The target is a nuclear transport factor 2 family protein from Undibacterium.

Target sequence: MEHAEKVALIQRYLDEYQAFHLVGMLDCLHEQVHFQYIANGSVQVSTEGKDAFRQLAEGSAGLFSARQQTITDLREEGDVMHADIAFRGTLAQATPDGLQAGTEIQLQGRSEFRFQDGCILSVSEIIG

Starting antibody Fv, numbered sequentially along each chain: VH: EVQLVQSGAEVKKPGASVKVSCKASGYNVLKFYYHWVRQAPGQGLEWMGRIYLKSGFTNYAQKFQGRVTMTRDTSISTAYMELSRLRSDDTAVYYCAREGGEYWGQGTLVTVSS VL: QSVLTQPPSVSEAPRQRVTISCSGSSSNFGNLNIHWYQQLPGKAPKLLIYYNNYRSAGVSDRFSGSKSGTSASLAISGLQSEDEADYYCAALGSSRSGGVFGGGTKLTVL

Folding the sequences together gives this model.
């Protein structure tokens, strides 16, 4: 894939995320997609394949009434695209730790993307 | 190679509707958004909306909400834009463009005159 | 609905440098990814710059894009007569509404 195609695919994936359009998100992903959520150097969530990713994505979508991931910087190193991400989300429901529905969450993190067969093969979301 | 081929020029009367087609060819063409953009004579580019070809999911510019309908036929990899209740200021060249911005159709001139 | 504002026209002498601005509201502009298109008379738009500062394949390095605050800029160095065109900034796919174009800027090389 050319650089422009990789950038377009990442942006489409994030736009679909923000639109709560799960079909569109899944269509950006390889059937064998790897997903990881990494916090403070430790893997918190890991999925293999599109079906496992779908289940995770459905669950996490239910946490928010609005959500957005904005790319603040994007660079390519080898076969990996590195994106700095500003996250904003509005909770749809209260959390176990006492945050109320309607609370806005803001986080800074980064994501790593790998590609195969014109699709996103891996997504690593990294906080801390 | 990606190619977008649009339907031919049309002449319409005020109050009618027009439906412009955009046939996509190339690899994986269904898993993209296709944007509709128009340009009136001597004017700038105006975004009308987009459609995800595979699912039919759409977003329309507020200005065209209620007058524009974007559809597709996945069996022939074709997007459609229909604009209803035409008026003379709808005279424009109508473009389809694939997301990413590198691939544009040749444009379709729609002339609305009494 | 987002609005992108461009000057209606700019001009500069051959071999010089020109910038074309694209501005938006302070509340939303930081969330937009700005693309730049060149349009020659009678032609479909041609992508020059995508996602604020990446150059499209085959586009001369005389063209560059930048974005900060509430403004984005297209810079063209070493101006040539074939650079006379209309230039548009756009934000496509960056919001729930899906897209917007700036009003366009006519570049004249004097």
């Amino acid at each position: 894939m050319e650089h422009a195609e990789k950038v377009a695919l990442i942006q489409r994936y994030l736009d679909e995320y923000q639109a709560f359009h799960l079909v569109g998100m899944l269509d950006c992903l390889h059937e064998q997609v790897h997903f990881q959520y990494i916090a403070n150097g430790s893997v918190q969530v890991s999925t293999e394949g599109k079906d496992a990713f779908r289940q995770l994505a459905e669950g996490s979508a239910g946490l928010f009434s609005a959500r957005q991931q904005t790319i603040t910087d994007l660079r390519e190193e080898g076969d990996v695209m590195h994106a700095d991400i500003a996250f904003r989300g509005t909770l749809a429901q209260a959390t176990p730790d006492g945050l109320q529905a309607g609370t806005e969450i803001q986080l800074q993190g980064r994501s790593e993307f790998r590609f195969q067969d014109g699709c996103i093969l891996s997504v690593s979301e990294i906080i801390g | 190679e990606v190619q977008l081929v649009q339907s031919g020029a049309e002449v319409k009367k005020p109050g009618a509707s027009v439906k412009v087609s955009c046939k996509a060819s190339g690899y994986n063409v269904l898993k993209f958004y296709y944007h509709w953009v128009r340009q009136a004579p001597g004017q700038g580019l105006e975004w009308m909306g987009r459609i995800y070809l595979k699912s039919g999911f759409t977003n329309y510019a507020q200005k065209f909400q209620g007058r524009v309908t974007m559809t597709r036929d996945t069996s022939i990899s074709t997007a459609y834009m229909e604009l209803s209740r035409l008026r003379s200021d709808d005279t424009a060249v109508y473009y389809c463009a694939r997301e990413g911005g590198e691939y544009w159709g040749q444009g379709t001139l729609v002339t609305v005159s009494s | 609905q987002s609005v992108l504002t461009q000057p209606p026209s700019v001009s500069e002498a051959p071999r010089q440098r020109v910038t074309i601005s694209c501005s938006g509201s302070s509340s939303n502009f930081g969330n937009l990814n700005i693309h730049w298109y060149q349009q020659l008379p009678g032609k479909a738009p041609k992508l020059l710059i995508y996602y604020n500062n990446y150059r499209s394949a085959g586009v001369s390095d005389r063209f560059s894009g930048s974005k900060s605050g509430t403004s984005a800029s297209l810079a063209i160095s070493g101006l040539q007569s074939e650079d006379e065109a209309d230039y548009y900034c756009a934000a496509l796919g960056s919001s729930r509404s899906g897209g917007v174009f700036g009003g366009g800027t006519k570049l004249t090389v004097l």

All structures and outcomes here come from computation, and no affinity is measured.

The first candidate changes heavy-chain tyrosine 33 to leucine, light-chain asparagine 31 to glutamine, light-chain tyrosine 50 to glycine and light-chain tyrosine 54 to leucine. It comes out far behind the starting design in the prediction, with no reliable placement on the target. In the starting design, Tyr33 lies against target Arg12 and hydrogen-bonds to Glu16, while Tyr50 and Tyr54 cover target His3 and bond to the target's backbone. Losing these rings and their hydroxyls is a plausible cause, though their effects cannot be separated.

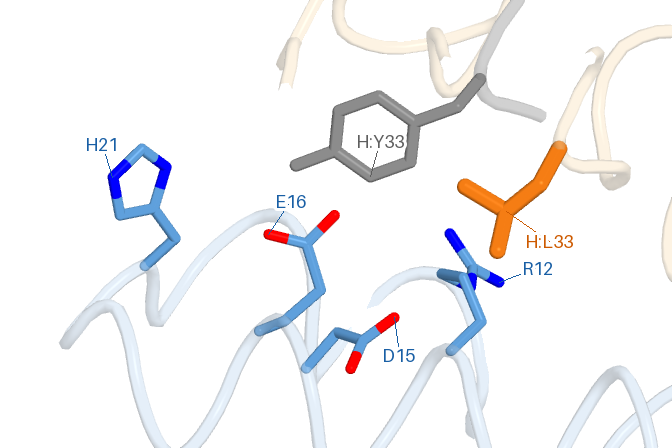
Heavy-chain tyrosine 33 to leucine near target Arg12, Asp15, Glu16 and His21, with the old side chain gray, the new one orange and target residues blue. In every panel, a dashed line is a polar contact in that particular model; the text counts only contacts that most of the models share.

Next, heavy-chain lysine 31, in CDR-H1, goes to serine, and predicted affinity rises sharply. The lysine touches target Asp27 but also brings its positive charge close to target Lys50. Serine removes that pairing and keeps the backbone hydrogen bond to target Arg12. The antibody shifts, giving up some contact with target Glu16 and His21, while heavy-chain Arg98 gains a salt bridge to target Glu5. Both relief of repulsion and smaller size may help. This candidate becomes the incumbent, the design to beat.

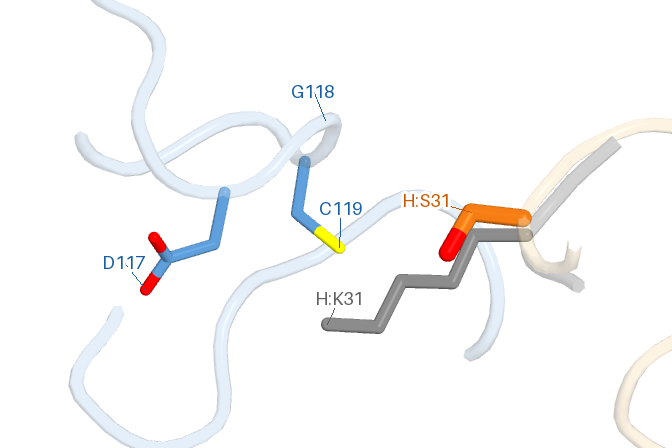
Heavy-chain lysine 31 to serine near target Asp117, Gly118 and Cys119, with the old binder laid onto the new pose.

Heavy-chain serine 55 to asparagine is combined with light-chain tyrosine 50 to glycine, tyrosine 54 to proline and arginine 96 to lysine. The set is predicted to destabilize the complex severely, and no dependable pose emerges. Ser55 and Arg96 have little or no contact to lose. Suspicion falls on the tyrosines: Tyr50, a framework residue, covers target His3, Ala4 and Val7, and Tyr54 hydrogen-bonds to the backbone of target Leu74. Glycine and proline offer neither a broad ring nor a hydroxyl.

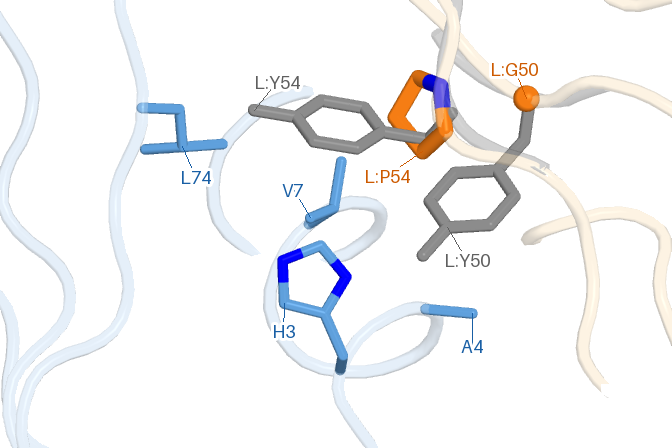
Light-chain tyrosine 50 to glycine and tyrosine 54 to proline near target His3, Ala4, Val7 and Leu74, with the variant laid onto the earlier pose.

Another candidate takes heavy-chain phenylalanine 32 to isoleucine and glutamate 99 to aspartate, with light-chain asparagine 33 to serine and glycine 93 to histidine. Predicted affinity falls steeply, and the antibody cannot be placed with confidence. In the incumbent, Phe32 rests against target Glu5, Asn33 meets target Gln11, and Glu99 forms a salt bridge with target Arg12. Aspartate keeps the charge but is one carbon shorter, so it may not reach, although any of the changes could contribute.

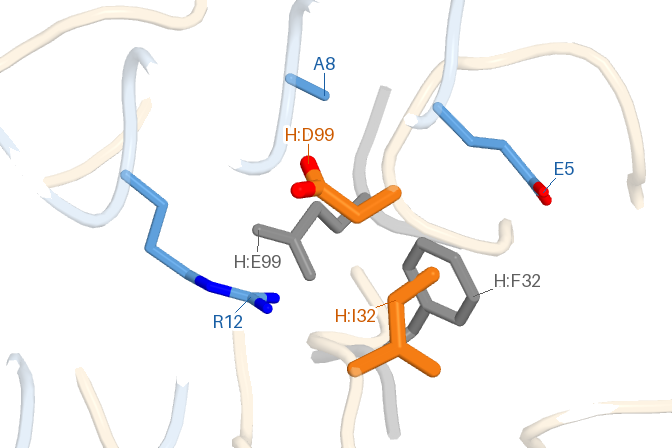
Heavy-chain glutamate 99 to aspartate and phenylalanine 32 to isoleucine, with target Glu5, Ala8 and Arg12.

Light-chain serine 95 to arginine, in CDR-L3, is tried alone and lands far behind in the prediction. The serine only grazes target Asp15. A positive charge would seem to suit that acidic neighbor, but there is no trustworthy pose, and the contacts do not explain the loss.

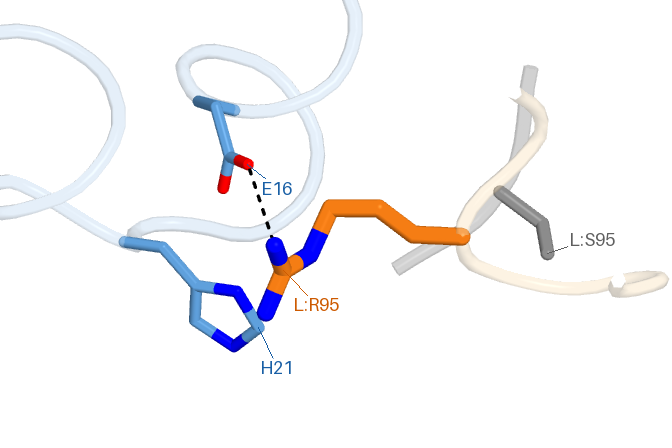
Light-chain serine 95 to arginine, with target Glu16 and His21.

Heavy-chain serine 31 to glutamate and arginine 98 to lysine come with light-chain asparagine 31 to glutamine and tyrosine 51 to valine. Together they are predicted to destabilize the complex greatly, leaving its arrangement uncertain. Lysine may not reproduce the salt bridge from Arg98 to target Glu5, and valine has much less surface than Tyr51 to lay against target Val7 and Ile71. Glutamate also adds bulk and charge beside the backbone bond to target Arg12.

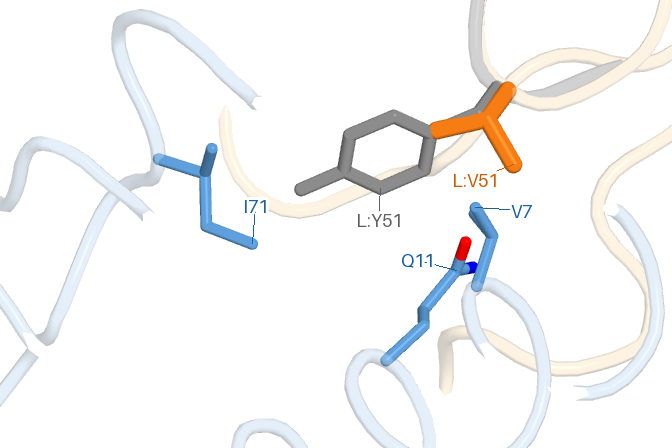
Light-chain tyrosine 51 to valine near target Val7, Gln11 and Ile71, with the variant laid onto the earlier pose.

With light-chain tyrosine 51 to glutamate as the only change, predicted affinity falls. This CDR-L2 ring lies against target Val7 and Ile71, whereas glutamate makes no lasting contact, as might be expected of a carboxylate facing hydrocarbon. The antibody moves, and heavy-chain Tyr33 gains contacts with target Glu16 and His21, but the salt bridge from heavy-chain Arg98 to target Glu5 breaks.

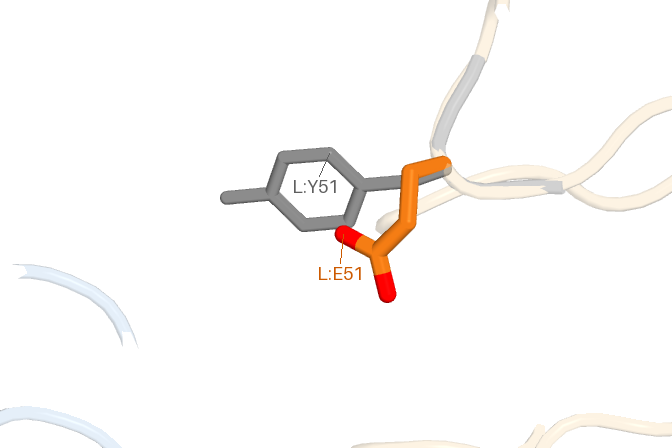
Light-chain tyrosine 51 to glutamate, with the old binder laid onto the new pose and no target residue close enough to draw.

Changing light-chain tyrosine 51 to asparagine also comes out behind in the prediction. Asparagine just brushes target Val7 and Ala8, and a similar shift again costs the salt bridge to target Glu5. Since asparagine is neutral, charge alone cannot account for both results. The position seems to need a side chain large enough to cover Val7.

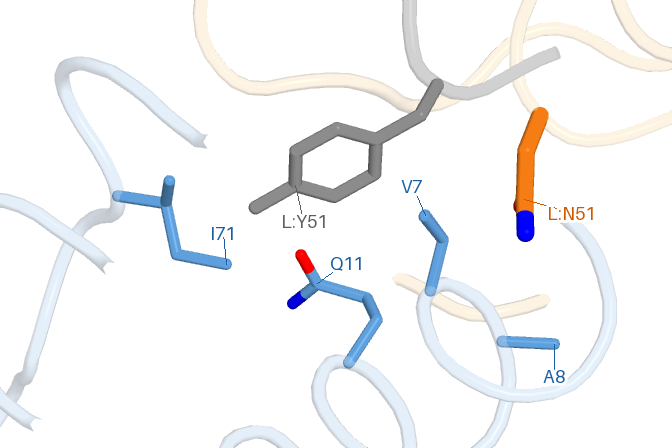
Light-chain tyrosine 51 to asparagine, with target Val7, Ala8, Gln11 and Ile71.

Heavy-chain arginine 98 to tyrosine, at the base of CDR-H3, is predicted to destabilize the complex badly. No credible pose remains. Tyrosine cannot supply the positive charge that pairs with target Glu5, so this single change suggests that the salt bridge matters, though arginine may also support the shape of the loop.

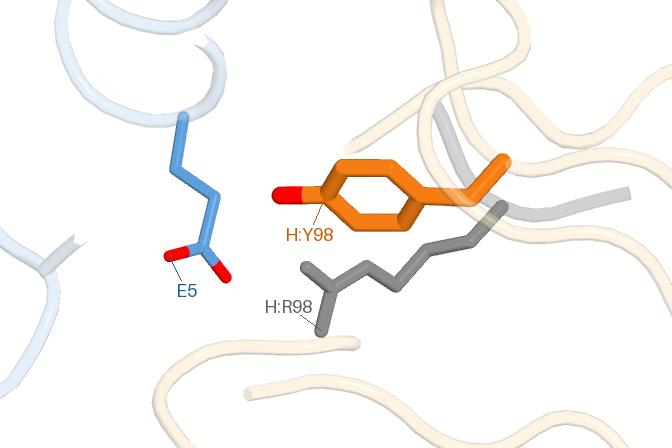
Heavy-chain arginine 98 to tyrosine, with target Glu5.

When heavy-chain tyrosine 52, in CDR-H2, goes to leucine, predicted affinity rises. Leucine keeps the contact with target Asp27 but gives up a hydrogen bond to its backbone. The gains appear in CDR-H1, where heavy-chain Tyr27 now hydrogen-bonds to target Glu5 and Asn28 meets target Asp117 and Gly118. A smaller side chain at 52 may let that neighboring loop settle closer. The change is kept in the new incumbent.

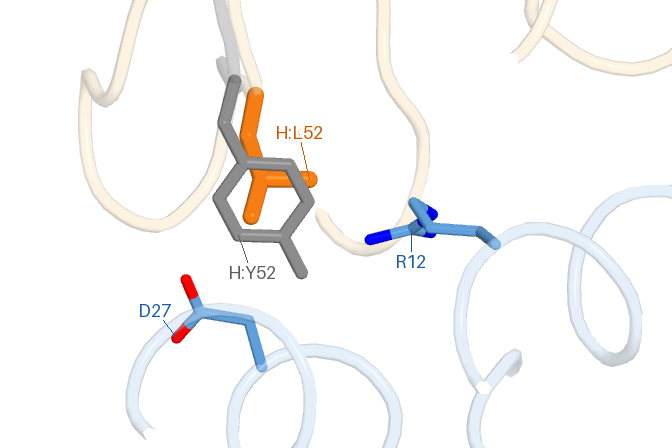
Heavy-chain tyrosine 52 to leucine, with target Arg12 and Asp27.

Returning heavy-chain serine 31 to lysine puts the candidate behind in the prediction. Lysine retains the hydrogen bonds to target Arg12 and Asp117 and even adds contact with target Cys119. Its heavy-chain neighbors, however, let go: Tyr27 of target Glu5, Asn28 of Asp117 and Phe32 of Met1. No close approach to target Lys50 appears this time, so length may matter as well as charge. One residue's extra contact can come at the expense of its loop.

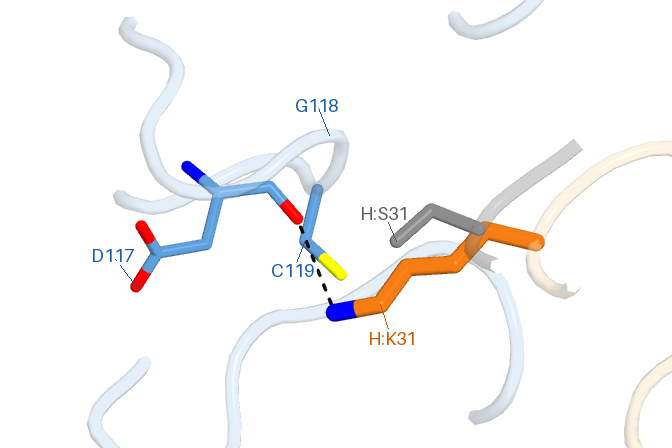
Heavy-chain serine 31 to lysine, with target Asp117, Gly118 and Cys119.

Heavy-chain serine 31 to glutamate is now paired with light-chain asparagine 31 to tyrosine, tyrosine 50 to serine and tyrosine 54 to asparagine. Predicted affinity drops a long way. The antibody adopts a different pose, in which the new Tyr31 makes extensive contacts around target Gln18, Gln68, Arg88, Thr90 and Glu104. Meanwhile light-chain positions 50 and 54 leave the patch around target His3, and heavy-chain position 31 loses target Asp117 and Gly118. The new contacts apparently do not repay those losses.

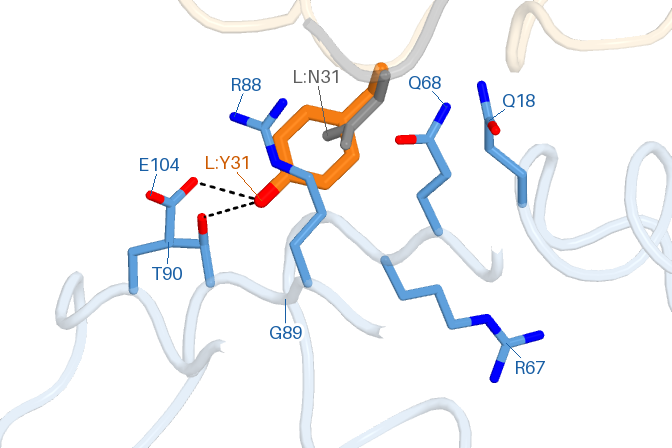
Light-chain asparagine 31 to tyrosine near target Gln18, Arg67, Gln68, Arg88, Gly89, Thr90 and Glu104, with the old binder laid onto the new pose.

The next candidate changes heavy-chain asparagine 28 to glycine and glutamate 102 to valine, along with light-chain asparagine 31 to arginine and serine 95 to arginine. It is predicted to stabilize the complex. Valine removes a negative charge close to target Glu2 and Glu5 while still touching Glu2. Arg95 reaches target Ala19, forms a salt bridge with Glu16 and hydrogen-bonds to His21. Gly28 loosens contact with target Asp117 and Gly118, and Arg31 has no stable partner.

Better charge matching is a reasonable explanation, but no single change can take the credit. Arg95 alone fares badly in an earlier incumbent, so its value may depend on its surroundings. All four changes are carried forward.

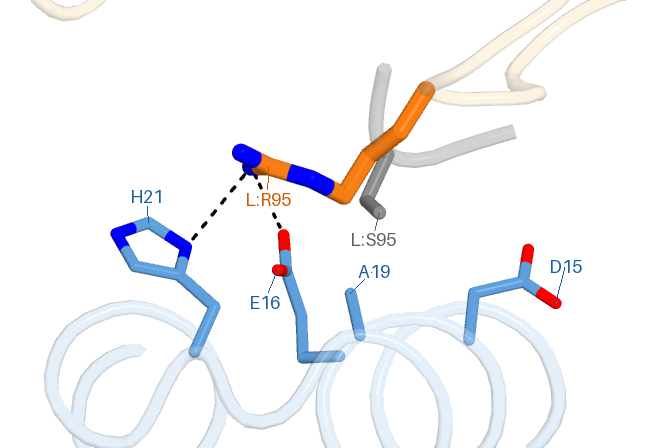
Light-chain serine 95 to arginine, with target Asp15, Glu16, Ala19 and His21.

Heavy-chain glycine 100 to arginine and tyrosine 103 to tryptophan, with light-chain tyrosine 51 to phenylalanine and glycine 93 to proline, come out far behind in the prediction. Arg100 gains contact with target Ala8, but Trp103 loses target Glu5, and Phe51 trades target Ala8 and Gln11 for Leu74 while keeping Val7. Heavy-chain Leu52 parts from target Asp27, and Glu99 no longer lies along target Arg12. Replacing flexible glycines may disturb the loops, though the contacts single out no cause.

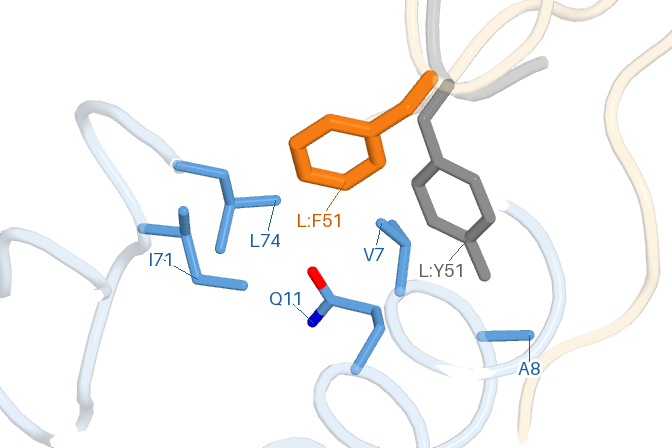
Light-chain tyrosine 51 to phenylalanine, with target Val7, Ala8, Gln11, Ile71 and Leu74.

Heavy-chain tyrosine 27 to leucine and arginine 98 to tyrosine accompany light-chain alanine 57 to histidine and glycine 93 to histidine. Predicted affinity falls heavily, with no convincing pose. Tyr27 lies against target Met1 and hydrogen-bonds to Glu5 and the backbone of Glu2, bonds that a leucine side chain cannot make. Arg98's salt bridge to Glu5 goes too, and that change alone is already very costly in an earlier incumbent. The light-chain positions have only marginal contacts to lose.

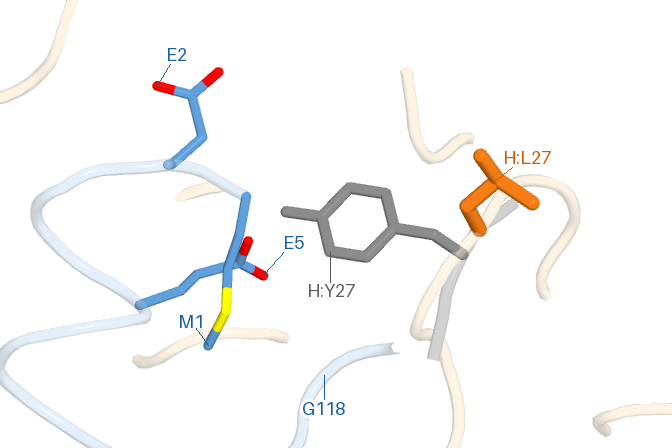
Heavy-chain tyrosine 27 to leucine near target Met1, Glu2, Glu5 and Gly118, with the variant laid onto the earlier pose.

Light-chain tyrosine 51 to arginine leaves predicted affinity about level. Arginine gives up target Ala8 and Gln11, but still covers Val7, reaches Ile71 and hydrogen-bonds to that residue's backbone. Its long side chain seems to provide the reach that glutamate and asparagine lack, so a ring is not essential. The incumbent keeps its tyrosine.

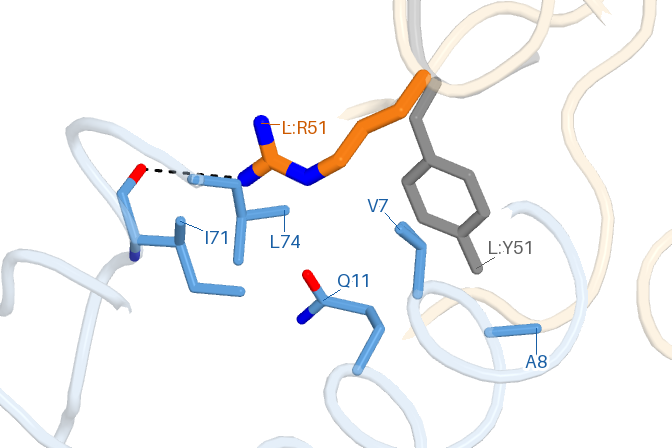
Light-chain tyrosine 51 to arginine, with target Val7, Ala8, Gln11, Ile71 and Leu74.

Heavy-chain leucine 52 to histidine roughly ties in the prediction. Both side chains rest against target Asp27, and both are smaller than tyrosine, which suggests that size matters more here than polarity. Leucine stays.

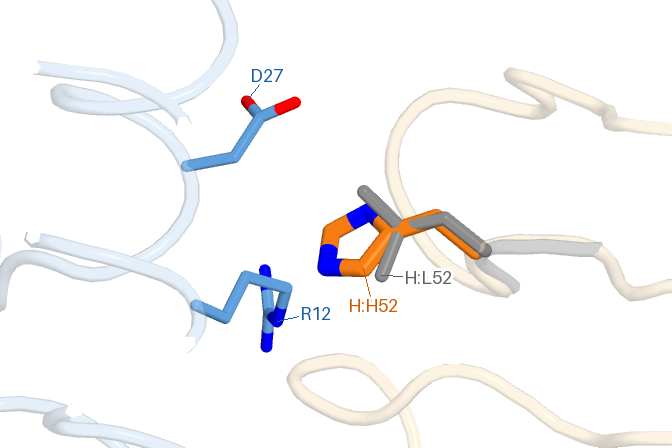
Heavy-chain leucine 52 to histidine, with target Arg12 and Asp27.

The best design is therefore the incumbent carrying heavy-chain Gly28, Ser31, Leu52 and Val102 with light-chain Arg31 and Arg95. It comes out far ahead of the start in the prediction, with a confidently modelled interface.

Final sequences: VH: EVQLVQSGAEVKKPGASVKVSCKASGYGVLSFYYHWVRQAPGQGLEWMGRILLKSGFTNYAQKFQGRVTMTRDTSISTAYMELSRLRSDDTAVYYCAREGGVYWGQGTLVTVSS VL: QSVLTQPPSVSEAPRQRVTISCSGSSSNFGRLNIHWYQQLPGKAPKLLIYYNNYRSAGVSDRFSGSKSGTSASLAISGLQSEDEADYYCAALGSRRSGGVFGGGTKLTVL

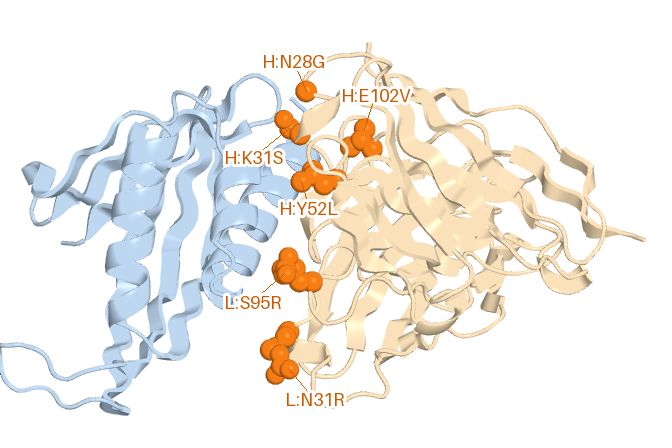
The final complex, with the target pale blue, the binder pale orange and side chains that differ from the start as orange spheres.

The predictions favor a binder that matches the charges along the target's first helix. Heavy-chain Arg98 pairs with target Glu5 and Glu99 with target Arg12, supported by the rings of heavy-chain Tyr27, Phe32, Tyr33 and Tyr103. On the light chain, they favor keeping Tyr50 and Tyr54 over target His3 and its neighbors, although these are only tested in groups, and a large side chain, tyrosine or arginine, at position 51 against target Val7.

Heavy-chain position 31 does best with a small serine, and position 52 with a medium-sized leucine or histidine against target Asp27. A neutral heavy-chain residue 102 beside target Glu2 and light-chain Arg95 beside target Glu16 are favored as part of a combination. The predictions argue against lysine at heavy-chain 31, shorter polar residues at light-chain 51, losing the salt bridge to target Glu5, and removing several interface tyrosines at once.